Q: How does this antibody Fv sit on its target, a DUF7513 domain-containing protein from Halanaeroarchaeum?

Target: MTNSFLFGIGFRSKTPSFDPDQEIELMVTGKTDEGYIARVGDSILHIEDAPGGAVDTRIRARVIDFDDETHRGTARYIETIGESSF

Starting design: VH: EVQLQQSGGELAKPGASVKMSCKSSGYTSTDNYMHWAKQAAGAGLEWIGYINADFDLIAYNAAFKGKATLAADKSSSTAYMAAAALTSEDSAVYYCAREGDEGYLYWGQGTTLTVSS VL: DVLMTQAPLTLPVSLGDQASISCRSSQALLHSDGNTYLEWYLQKPGQSPALLIYKVSNRFSGVPDRFSGSGSGTDFTLKISRVEAEDLGVYYCFQLNKSPYTFGGGTKLEIK

Structure prediction before any mutation:
Amino acid sequence: MTNSFLFGIGFRSKTPSFDPDQEIELMVTGKTDEGYIARVGDSILHIEDAPGGAVDTRIRARVIDFDDETHRGTARYIETIGESSF
Amino acid sequence: EVQLQQSGGELAKPGASVKMSCKSSGYTSTDNYMHWAKQAAGAGLEWIGYINADFDLIAYNAAFKGKATLAADKSSSTAYMAAAALTSEDSAVYYCAREGDEGYLYWGQGTTLTVSS
Amino acid sequence: DVLMTQAPLTLPVSLGDQASISCRSSQALLHSDGNTYLEWYLQKPGQSPALLIYKVSNRFSGVPDRFSGSGSGTDFTLKISRVEAEDLGVYYCFQLNKSPYTFGGGTKLEIK
Repeated sequence: MTNSFLFGIGFRSKTPSFDPDQEIELMVTGKTDEGYIARVGDSILHIEDAPGGAVDTRIRARVIDFDDETHRGTARYIETIGESSF
Repeated sequence: EVQLQQSGGELAKPGASVKMSCKSSGYTSTDNYMHWAKQAAGAGLEWIGYINADFDLIAYNAAFKGKATLAADKSSSTAYMAAAALTSEDSAVYYCAREGDEGYLYWGQGTTLTVSS
Repeated sequence: DVLMTQAPLTLPVSLGDQASISCRSSQALLHSDGNTYLEWYLQKPGQSPALLIYKVSNRFSGVPDRFSGSGSGTDFTLKISRVEAEDLGVYYCFQLNKSPYTFGGGTKLEIK
């Protein structure tokens, strides 16, 4: 897999993968007609059950599925953590 | 080469909290994942989770849910792990480990936490 | 969770012997990117774990060629062709294929 910086060998992918049932904390980065999303590098997770106003909040979510070919998946909202852990 | 310097050992009472640090120095071309692991005395290793400050991403082992909290400060190249509601079962050496280019880990020297009444 | 089972738990050897350590996973270790992130570490007394082998068979920089890793699927092996005193300690396998990432229980290499 190549990514946006270099088309070279020996560097990590910019498309993180996720496993079902994995608990993660991440930023909700946007909203589409289908609901909220979190963009993580070049990967996208659709966030189920996120509360209104979730864009730009940090959340805890549980991964439901992730397709490594498309780098797209879904996760279910658990709770809002706050503005930043960083 | 990457070097990791962990904070000094901690002595705590049950019910208290602790926050330990892991500072990165040296060269790395691509690695932004910092992992944490626990090793109780005479026991094996357990993975706690990772943090990637560039992606604003944290992942936890479910076994440490509610026990461990990971954070990072990009400006100081320092990662943190906090543990709350301490019991004697939390007594262990805690390691940070940074991912390298091929996904393998560079380990810190460990921080010993002792929880005693 | 992927269970990692090592055998033997204790491996007594004489210096110069060949040693072989087994690691078996409860699920096949094939990451979605096509790699198998199976690693071997040596932890010497009082030290942090030190990487020996990554991606099943790649020796980390500075690791002597007497160390070799092999395997696929659920069965992995670390071999030491001629054990030296500096090789004594506890060996762990570790998988970075599926979260939560998990370690084997360890194999203590010691002098008989």

A: Structures and outcomes here are computed, not measured. Numbering is sequential along each chain; binder residues carry HC (heavy) or LC (light), and unmarked residues are the target's.

CDR-H2 makes most contacts. HC Phe55 and HC Leu57 cover a nonpolar patch around Val40, while HC Ile58 pairs backbones with Glu25 and helps surround Phe86. The light chain reaches Asp19, Gln22 and Asp68.

Q: HC Asp56 touches Met27 and Phe86 and hydrogen-bonds through its backbone to Arg58; LC Asn97 grazes Asp19. Does HC Asp56Asn with LC Asn97Thr damage the interface?

A: No, binding likely holds. Only the Arg58 bond goes, suggesting the negative charge is dispensable. The start remains the incumbent, the design each mutant builds on and must beat.

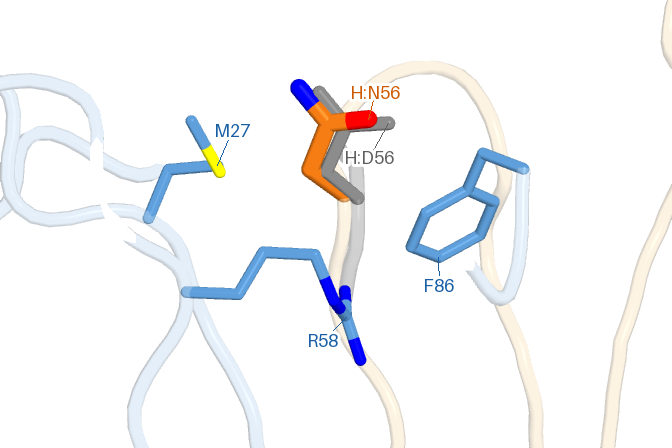
HC Asp56Asn near Met27, Arg58 and Phe86, with the old side chain gray, the new orange and target residues blue. The close-ups each come from a single predicted structure, whose polar contacts are dashed; the discussion ignores those that don't recur across predictions.

Q: If I introduce HC Gly100Leu, at a position without steady contact, and LC Lys98Tyr, whose lysine rests on Asp19, does binding go down?

A: No, it is predicted to hold steady. LC Tyr98 only skims Asp19 and HC Leu100 finds no partner, but contacts gained elsewhere with Phe11 may compensate.

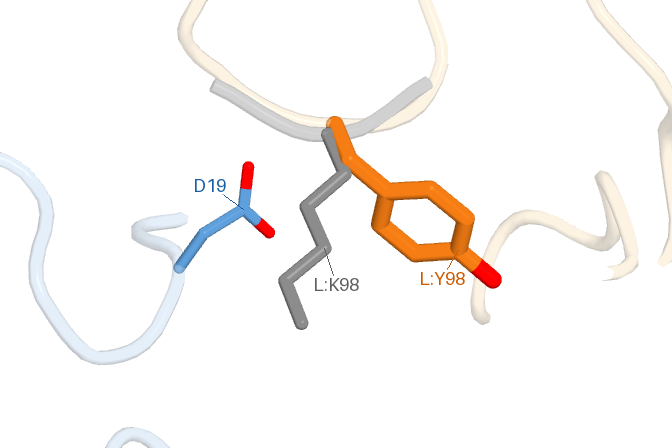
LC Lys98Tyr beside Asp19.

Q: HC Tyr33 brushes Arg12 and Pro16; LC Ser32 hydrogen-bonds to Asp68. Suppose HC Tyr33Phe and LC Ser32Arg were present. Would the binder be poorer?

A: No, about as good in the prediction. The pose shifts, leaving HC Phe33 unengaged. LC Arg32 forms salt bridges with Asp19 and Asp68, without evident net benefit.

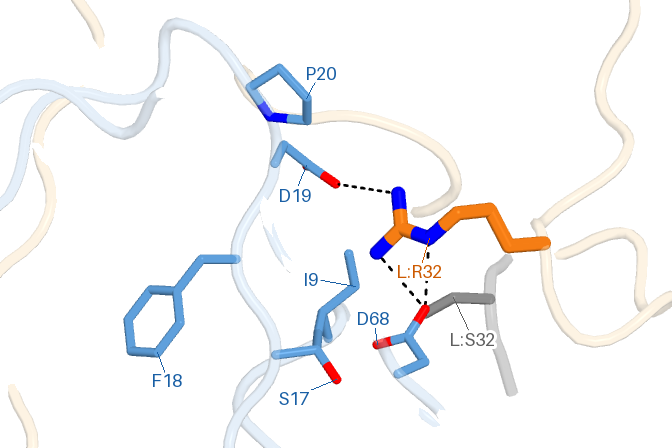
LC Ser32Arg near Asp19 and Asp68.

Q: HC Ala53 meets Phe86; HC Leu57 touches Phe18, Ile24 and Val40. What is expected of HC Ala53Glu with HC Leu57Val?

A: Probably diminished binding. The shorter valine reaches only Val40, and several Phe86 contacts disappear as the binder moves. Lost nonpolar packing from either substitution could be responsible.

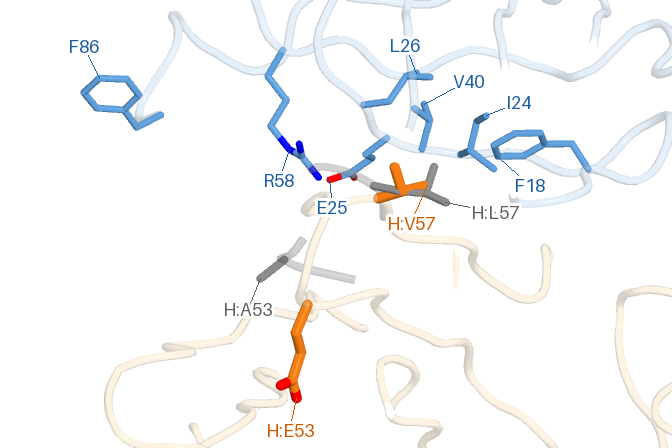
HC Leu57Val and HC Ala53Glu with Phe18, Ile24, Val40 and Phe86.

Q: Does HC Ile58Leu, at the Glu25 and Phe86 contact, damage the interface when paired with LC Ser32Val, at the Asp68 bond?

A: Yes, predicted binding suffers. Leucine keeps the backbone pairing and adds Ser85 contact in a shifted pose, while valine loses the Asp68 hydrogen bond. Altered branching or the missing hydroxyl may matter.

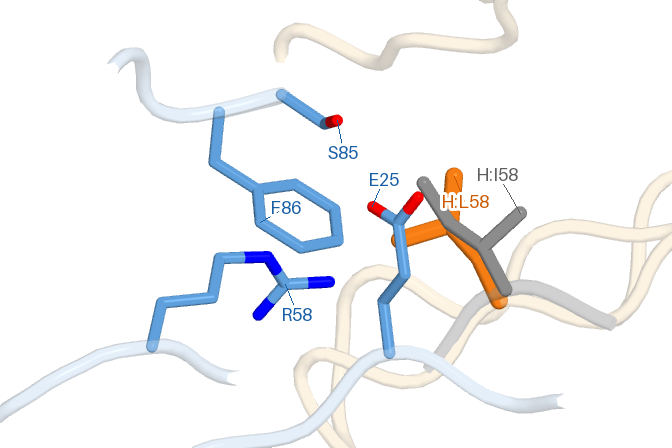
HC Ile58Leu with Glu25, Ser85 and Phe86.

Q: HC Thr30 grazes Phe11, and HC Asp56 lies against Met27 and Phe86. With HC Thr30Tyr and HC Asp56Gly, does binding go down?

A: No, it is predicted to rise, making this the incumbent. HC Tyr30 has no steady contact, HC Gly56 keeps only the Arg58 bond, and HC Leu70 gains a backbone hydrogen bond to Ser85. Glycine may make room for the target's tail, though neither substitution is isolated.

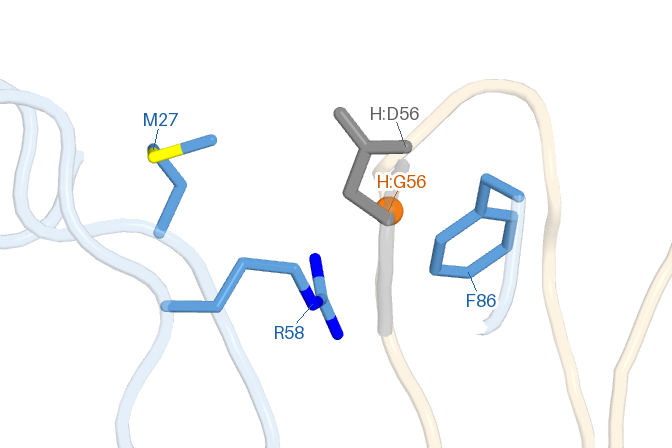
HC Asp56Gly with Met27, Arg58 and Phe86.

Q: LC His31 skims Asp68, the bonding partner of LC Ser32. Suppose LC His31Asn and LC Ser32Asn were present. A poorer binder?

A: No, modelled as about equal. The pose moves and LC Asn31 is unengaged, but LC Asn32 keeps the hydrogen bond, its amide apparently standing in for the hydroxyl.

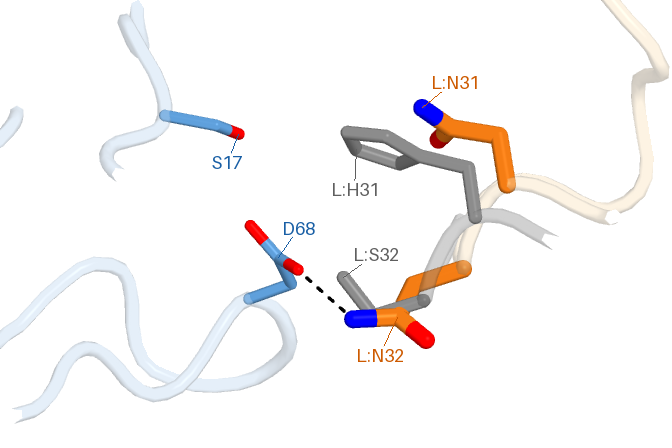
LC Ser32Asn and LC His31Asn near Ser17 and Asp68.

Q: HC Ile51 touches Phe86; HC Phe55 covers Ser13, Pro16, Val40 and Gly41. What should I expect from HC Ile51Phe with HC Phe55Pro?

A: Greatly diminished predicted binding, with no reliable placement to inspect. Proline may distort the loop while removing its aromatic ring, or HC Phe51 may crowd its neighbours.

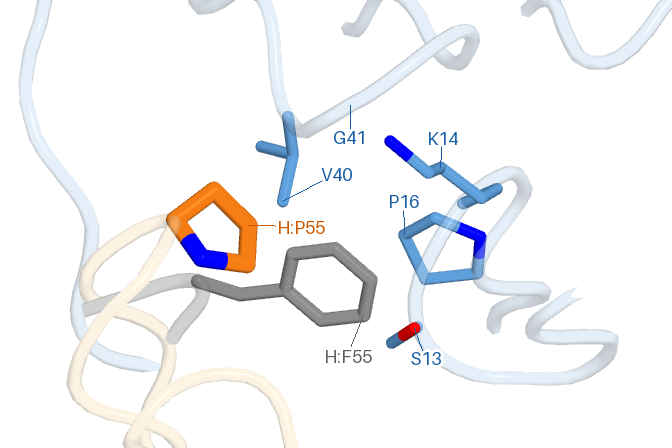
HC Phe55Pro with Pro16, Val40 and Gly41.

Q: Do HC Ile58Gln, against Glu25 and Phe86, and LC Ser32Asn, against Asp68, harm the interface?

A: Yes, binding likely suffers, although glutamine adds hydrogen bonds to Arg58 and Ser85. LC Asn32 keeps its bond and is tolerated in the earlier pairing, so suspicion falls on losing isoleucine, whose branched shape suits strand-like backbones.

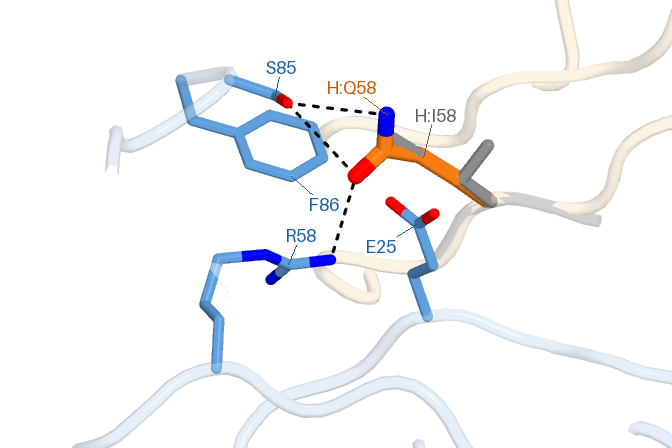
HC Ile58Gln with Glu25, Arg58, Ser85 and Phe86.

Q: HC Ala53 rests on Phe86; HC Glu102 has no steady partner. If I introduce HC Ala53Leu and HC Glu102Asp, does binding fall?

A: Yes, it drops in the prediction. HC Asp102 grazes Leu6 and the shifted binder gains Phe11 contacts, but HC Leu53 leaves Phe86 and the framework releases Ser85. Both larger replacements for HC Ala53 accompany losses, suggesting limited room.

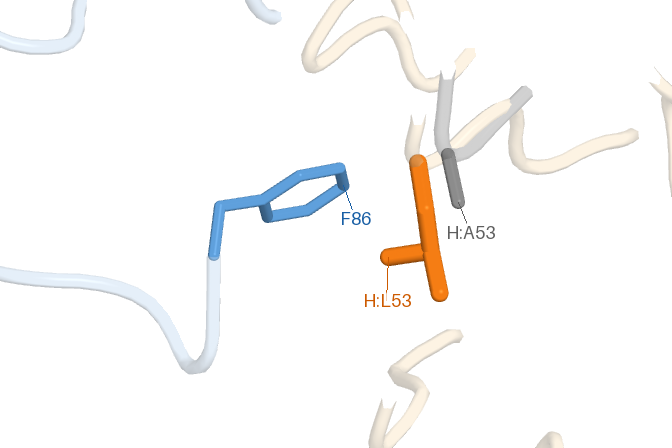
HC Ala53Leu and Phe86.

Q: HC Phe55 spans Ser13 and the Val40 patch; HC Leu57 touches Phe18 and Ile24. Suppose HC Phe55Ile and HC Leu57Ile were present. Would the binder be poorer?

A: Yes, predicted to be far poorer. Both isoleucines still touch the patch, but the pose shifts and bonds to Gln22 and Ser85 vanish. Shape seems to matter beyond hydrophobicity.

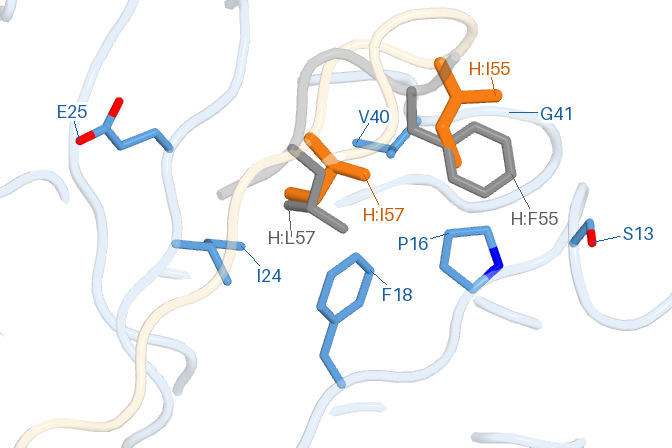
HC Leu57Ile and HC Phe55Ile with Pro16, Phe18, Ile24 and Val40.

Q: HC Tyr50 hydrogen-bonds to Gln22; HC Asp101 is unengaged. What is the expected outcome of HC Tyr50Leu with HC Asp101Tyr?

A: Probably diminished binding. HC Leu50 trades the Gln22 bond for Phe11 contact, and HC Tyr101 finds no partner. Pro16 and Ser85 contacts also slip, so that bond may help orient the binder.

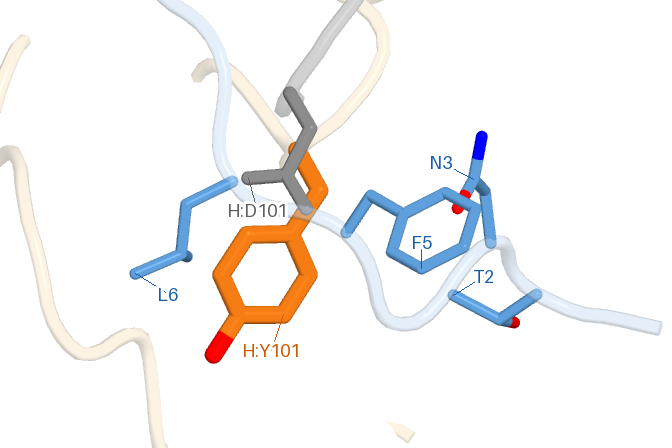
HC Asp101Tyr with Asn3, Phe5 and Leu6, the old binder overlaid on the new pose.

Q: Neither HC Glu102 nor LC Tyr37 steadily touches the target. Does HC Glu102Asp with LC Tyr37Phe damage the interface?

A: No, binding likely holds. In a shifted pose, the aspartate brushes Asn3 and the phenylalanine meets Gly8, apparently peripheral contacts.

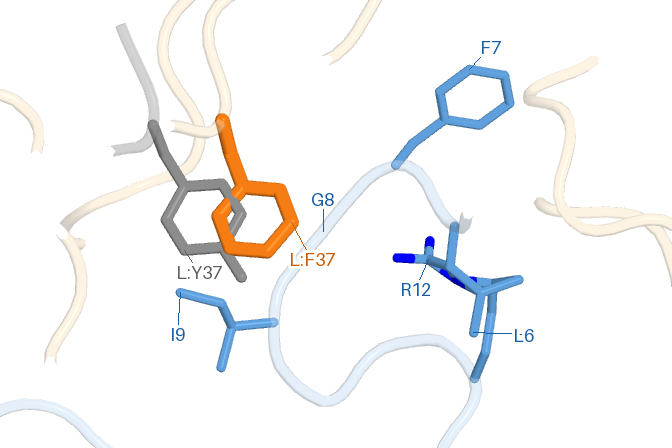
LC Tyr37Phe near Phe7, Gly8 and Ile9.

Q: HC Tyr30 lacks steady contact; HC Tyr33 skims Pro16. With HC Tyr30Thr and HC Tyr33Phe, does binding go down?

A: No, computed binding goes up, and both substitutions enter the incumbent. HC Phe33 settles against Gly10, while the restored threonine stays unengaged. Shedding the hydroxyl may ease packing, but HC Tyr33Phe also appears in an earlier neutral pair, so credit is uncertain.

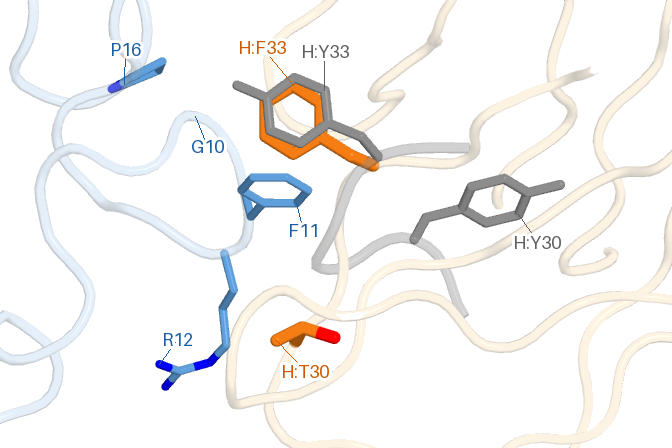
HC Tyr33Phe and HC Tyr30Thr with Gly10, Phe11 and Pro16.

Q: Suppose HC Phe55Ile, over Pro16, Val40 and Gly41, came with HC Asp101Gly, whose aspartate grazes Leu6 and Arg12. A poorer binder?

A: Yes, poorer in the prediction. Isoleucine keeps those partners and glycine skims Gly10, but contacts elsewhere with Gln22, Ser85 and Phe86 go. Again, the ring may help set the pose.

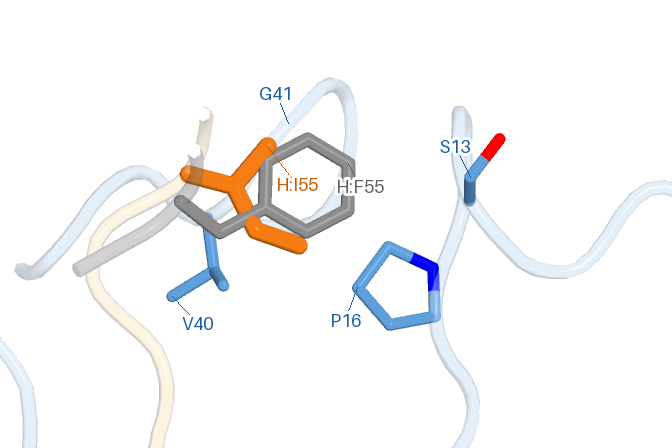
HC Phe55Ile with Pro16, Val40 and Gly41.

Q: What is expected of HC Phe55Lys, on that same patch, with LC Asp33Trp, whose aspartate brushes Phe7 and Gly8?

A: Probably greatly diminished binding. No dependable pose emerges. A charge would plausibly suit this nonpolar patch badly, although the bulky tryptophan may contribute.

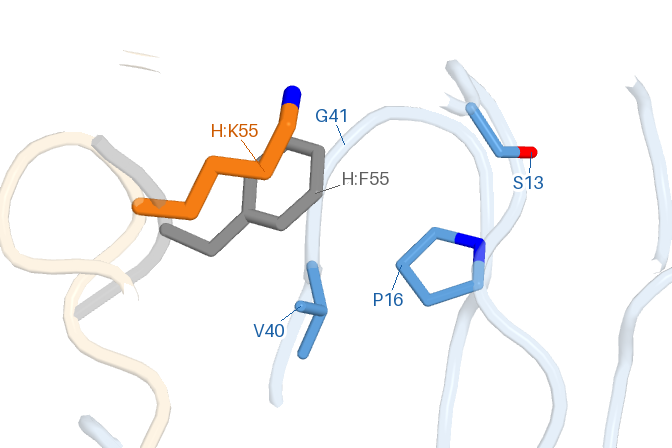
HC Phe55Lys overlaid on the earlier design's pose, with Pro16, Val40 and Gly41.

Q: HC Leu105 just reaches Phe11; LC Ser99 touches Gln22 and bonds through its backbone to Asp19. Does HC Leu105Ile with LC Ser99Phe damage the interface?

A: No, it likely benefits binding, and this becomes the incumbent. HC Ile105 rests against Phe11, and LC Phe99 adds Asp19 packing to serine's contacts. LC Lys98 releases Asp19, while HC Asp31 gains an Arg12 salt bridge. Closer packing at either substitution may explain the gain.

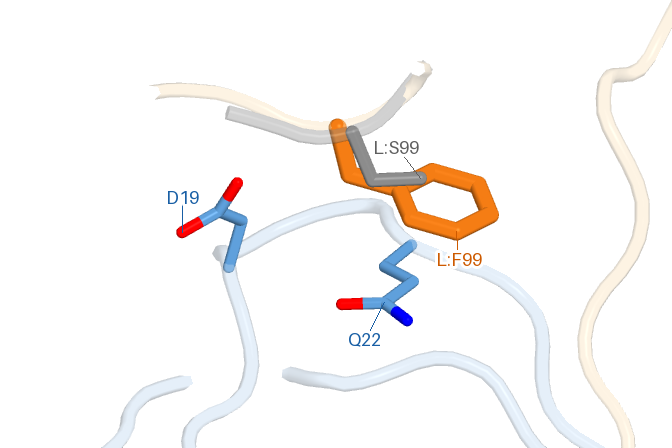
LC Ser99Phe with Asp19 and Gln22.

Q: HC Phe33 now pairs backbones with Phe11 and touches Pro16; HC Tyr50 bonds to Gln22. If I introduce HC Phe33Trp and HC Tyr50Phe, does binding go down?

A: Yes, it is predicted to drop. Tryptophan still touches Phe11 and Pro16, but both hydrogen bonds disappear, along with the HC Asp31 salt bridge. Those polar losses are a plausible cause.

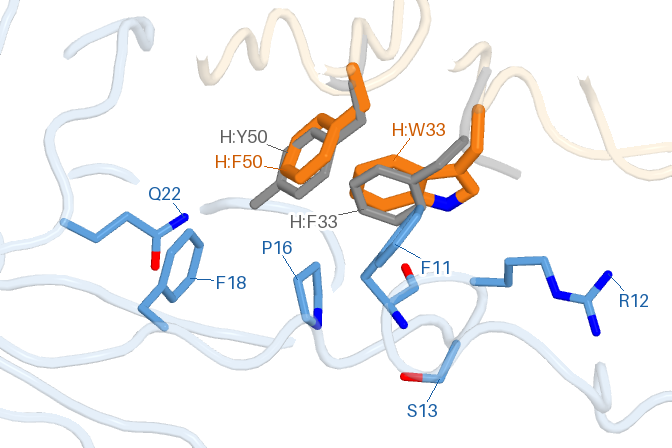
HC Phe33Trp and HC Tyr50Phe with Phe11, Arg12, Pro16 and Gln22.

Q: Which design is best overall?

A: The incumbent carrying HC Tyr33Phe, HC Asp56Gly, HC Leu105Ile and LC Ser99Phe. Its interface is confidently modelled, and it is predicted to bind far better than the start.

Final design: VH: EVQLQQSGGELAKPGASVKMSCKSSGYTSTDNFMHWAKQAAGAGLEWIGYINADFGLIAYNAAFKGKATLAADKSSSTAYMAAAALTSEDSAVYYCAREGDEGYIYWGQGTTLTVSS VL: DVLMTQAPLTLPVSLGDQASISCRSSQALLHSDGNTYLEWYLQKPGQSPALLIYKVSNRFSGVPDRFSGSGSGTDFTLKISRVEAEDLGVYYCFQLNKFPYTFGGGTKLEIK

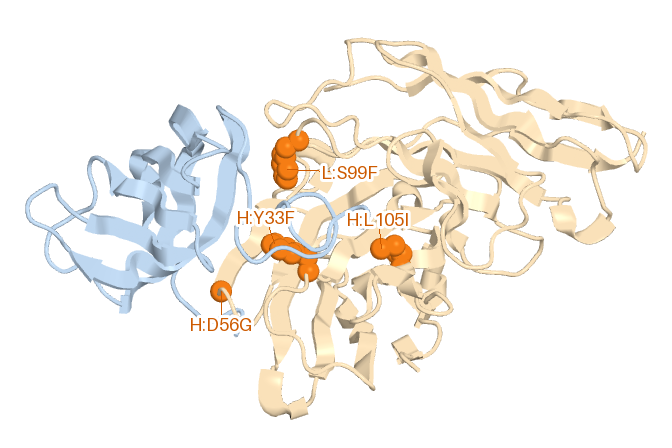
The final complex, target pale blue and binder pale orange, with side chains that differ from the start as orange spheres.

Q: What does this target want from a binder?

A: The predictions favor a closely fitted CDR-H2: aromatic HC Phe55 and aliphatic HC Leu57 on the Val40 patch, small HC Ala53 and branched HC Ile58 against Phe86, and the HC Tyr50 hydroxyl toward Gln22. They also favor designs with tiny HC Gly56, nonpolar HC Phe33 and HC Ile105 around Phe11, and LC Phe99 against Asp19 and Gln22. LC position 32 appears to accept various hydrogen-bond donors facing Asp68.

They argue against replacing HC Phe55, enlarging HC Ala53, reshaping HC Leu57 or HC Ile58, and removing the HC Tyr50 hydroxyl. Because every mutant pairs substitutions, each single-position preference remains an inference.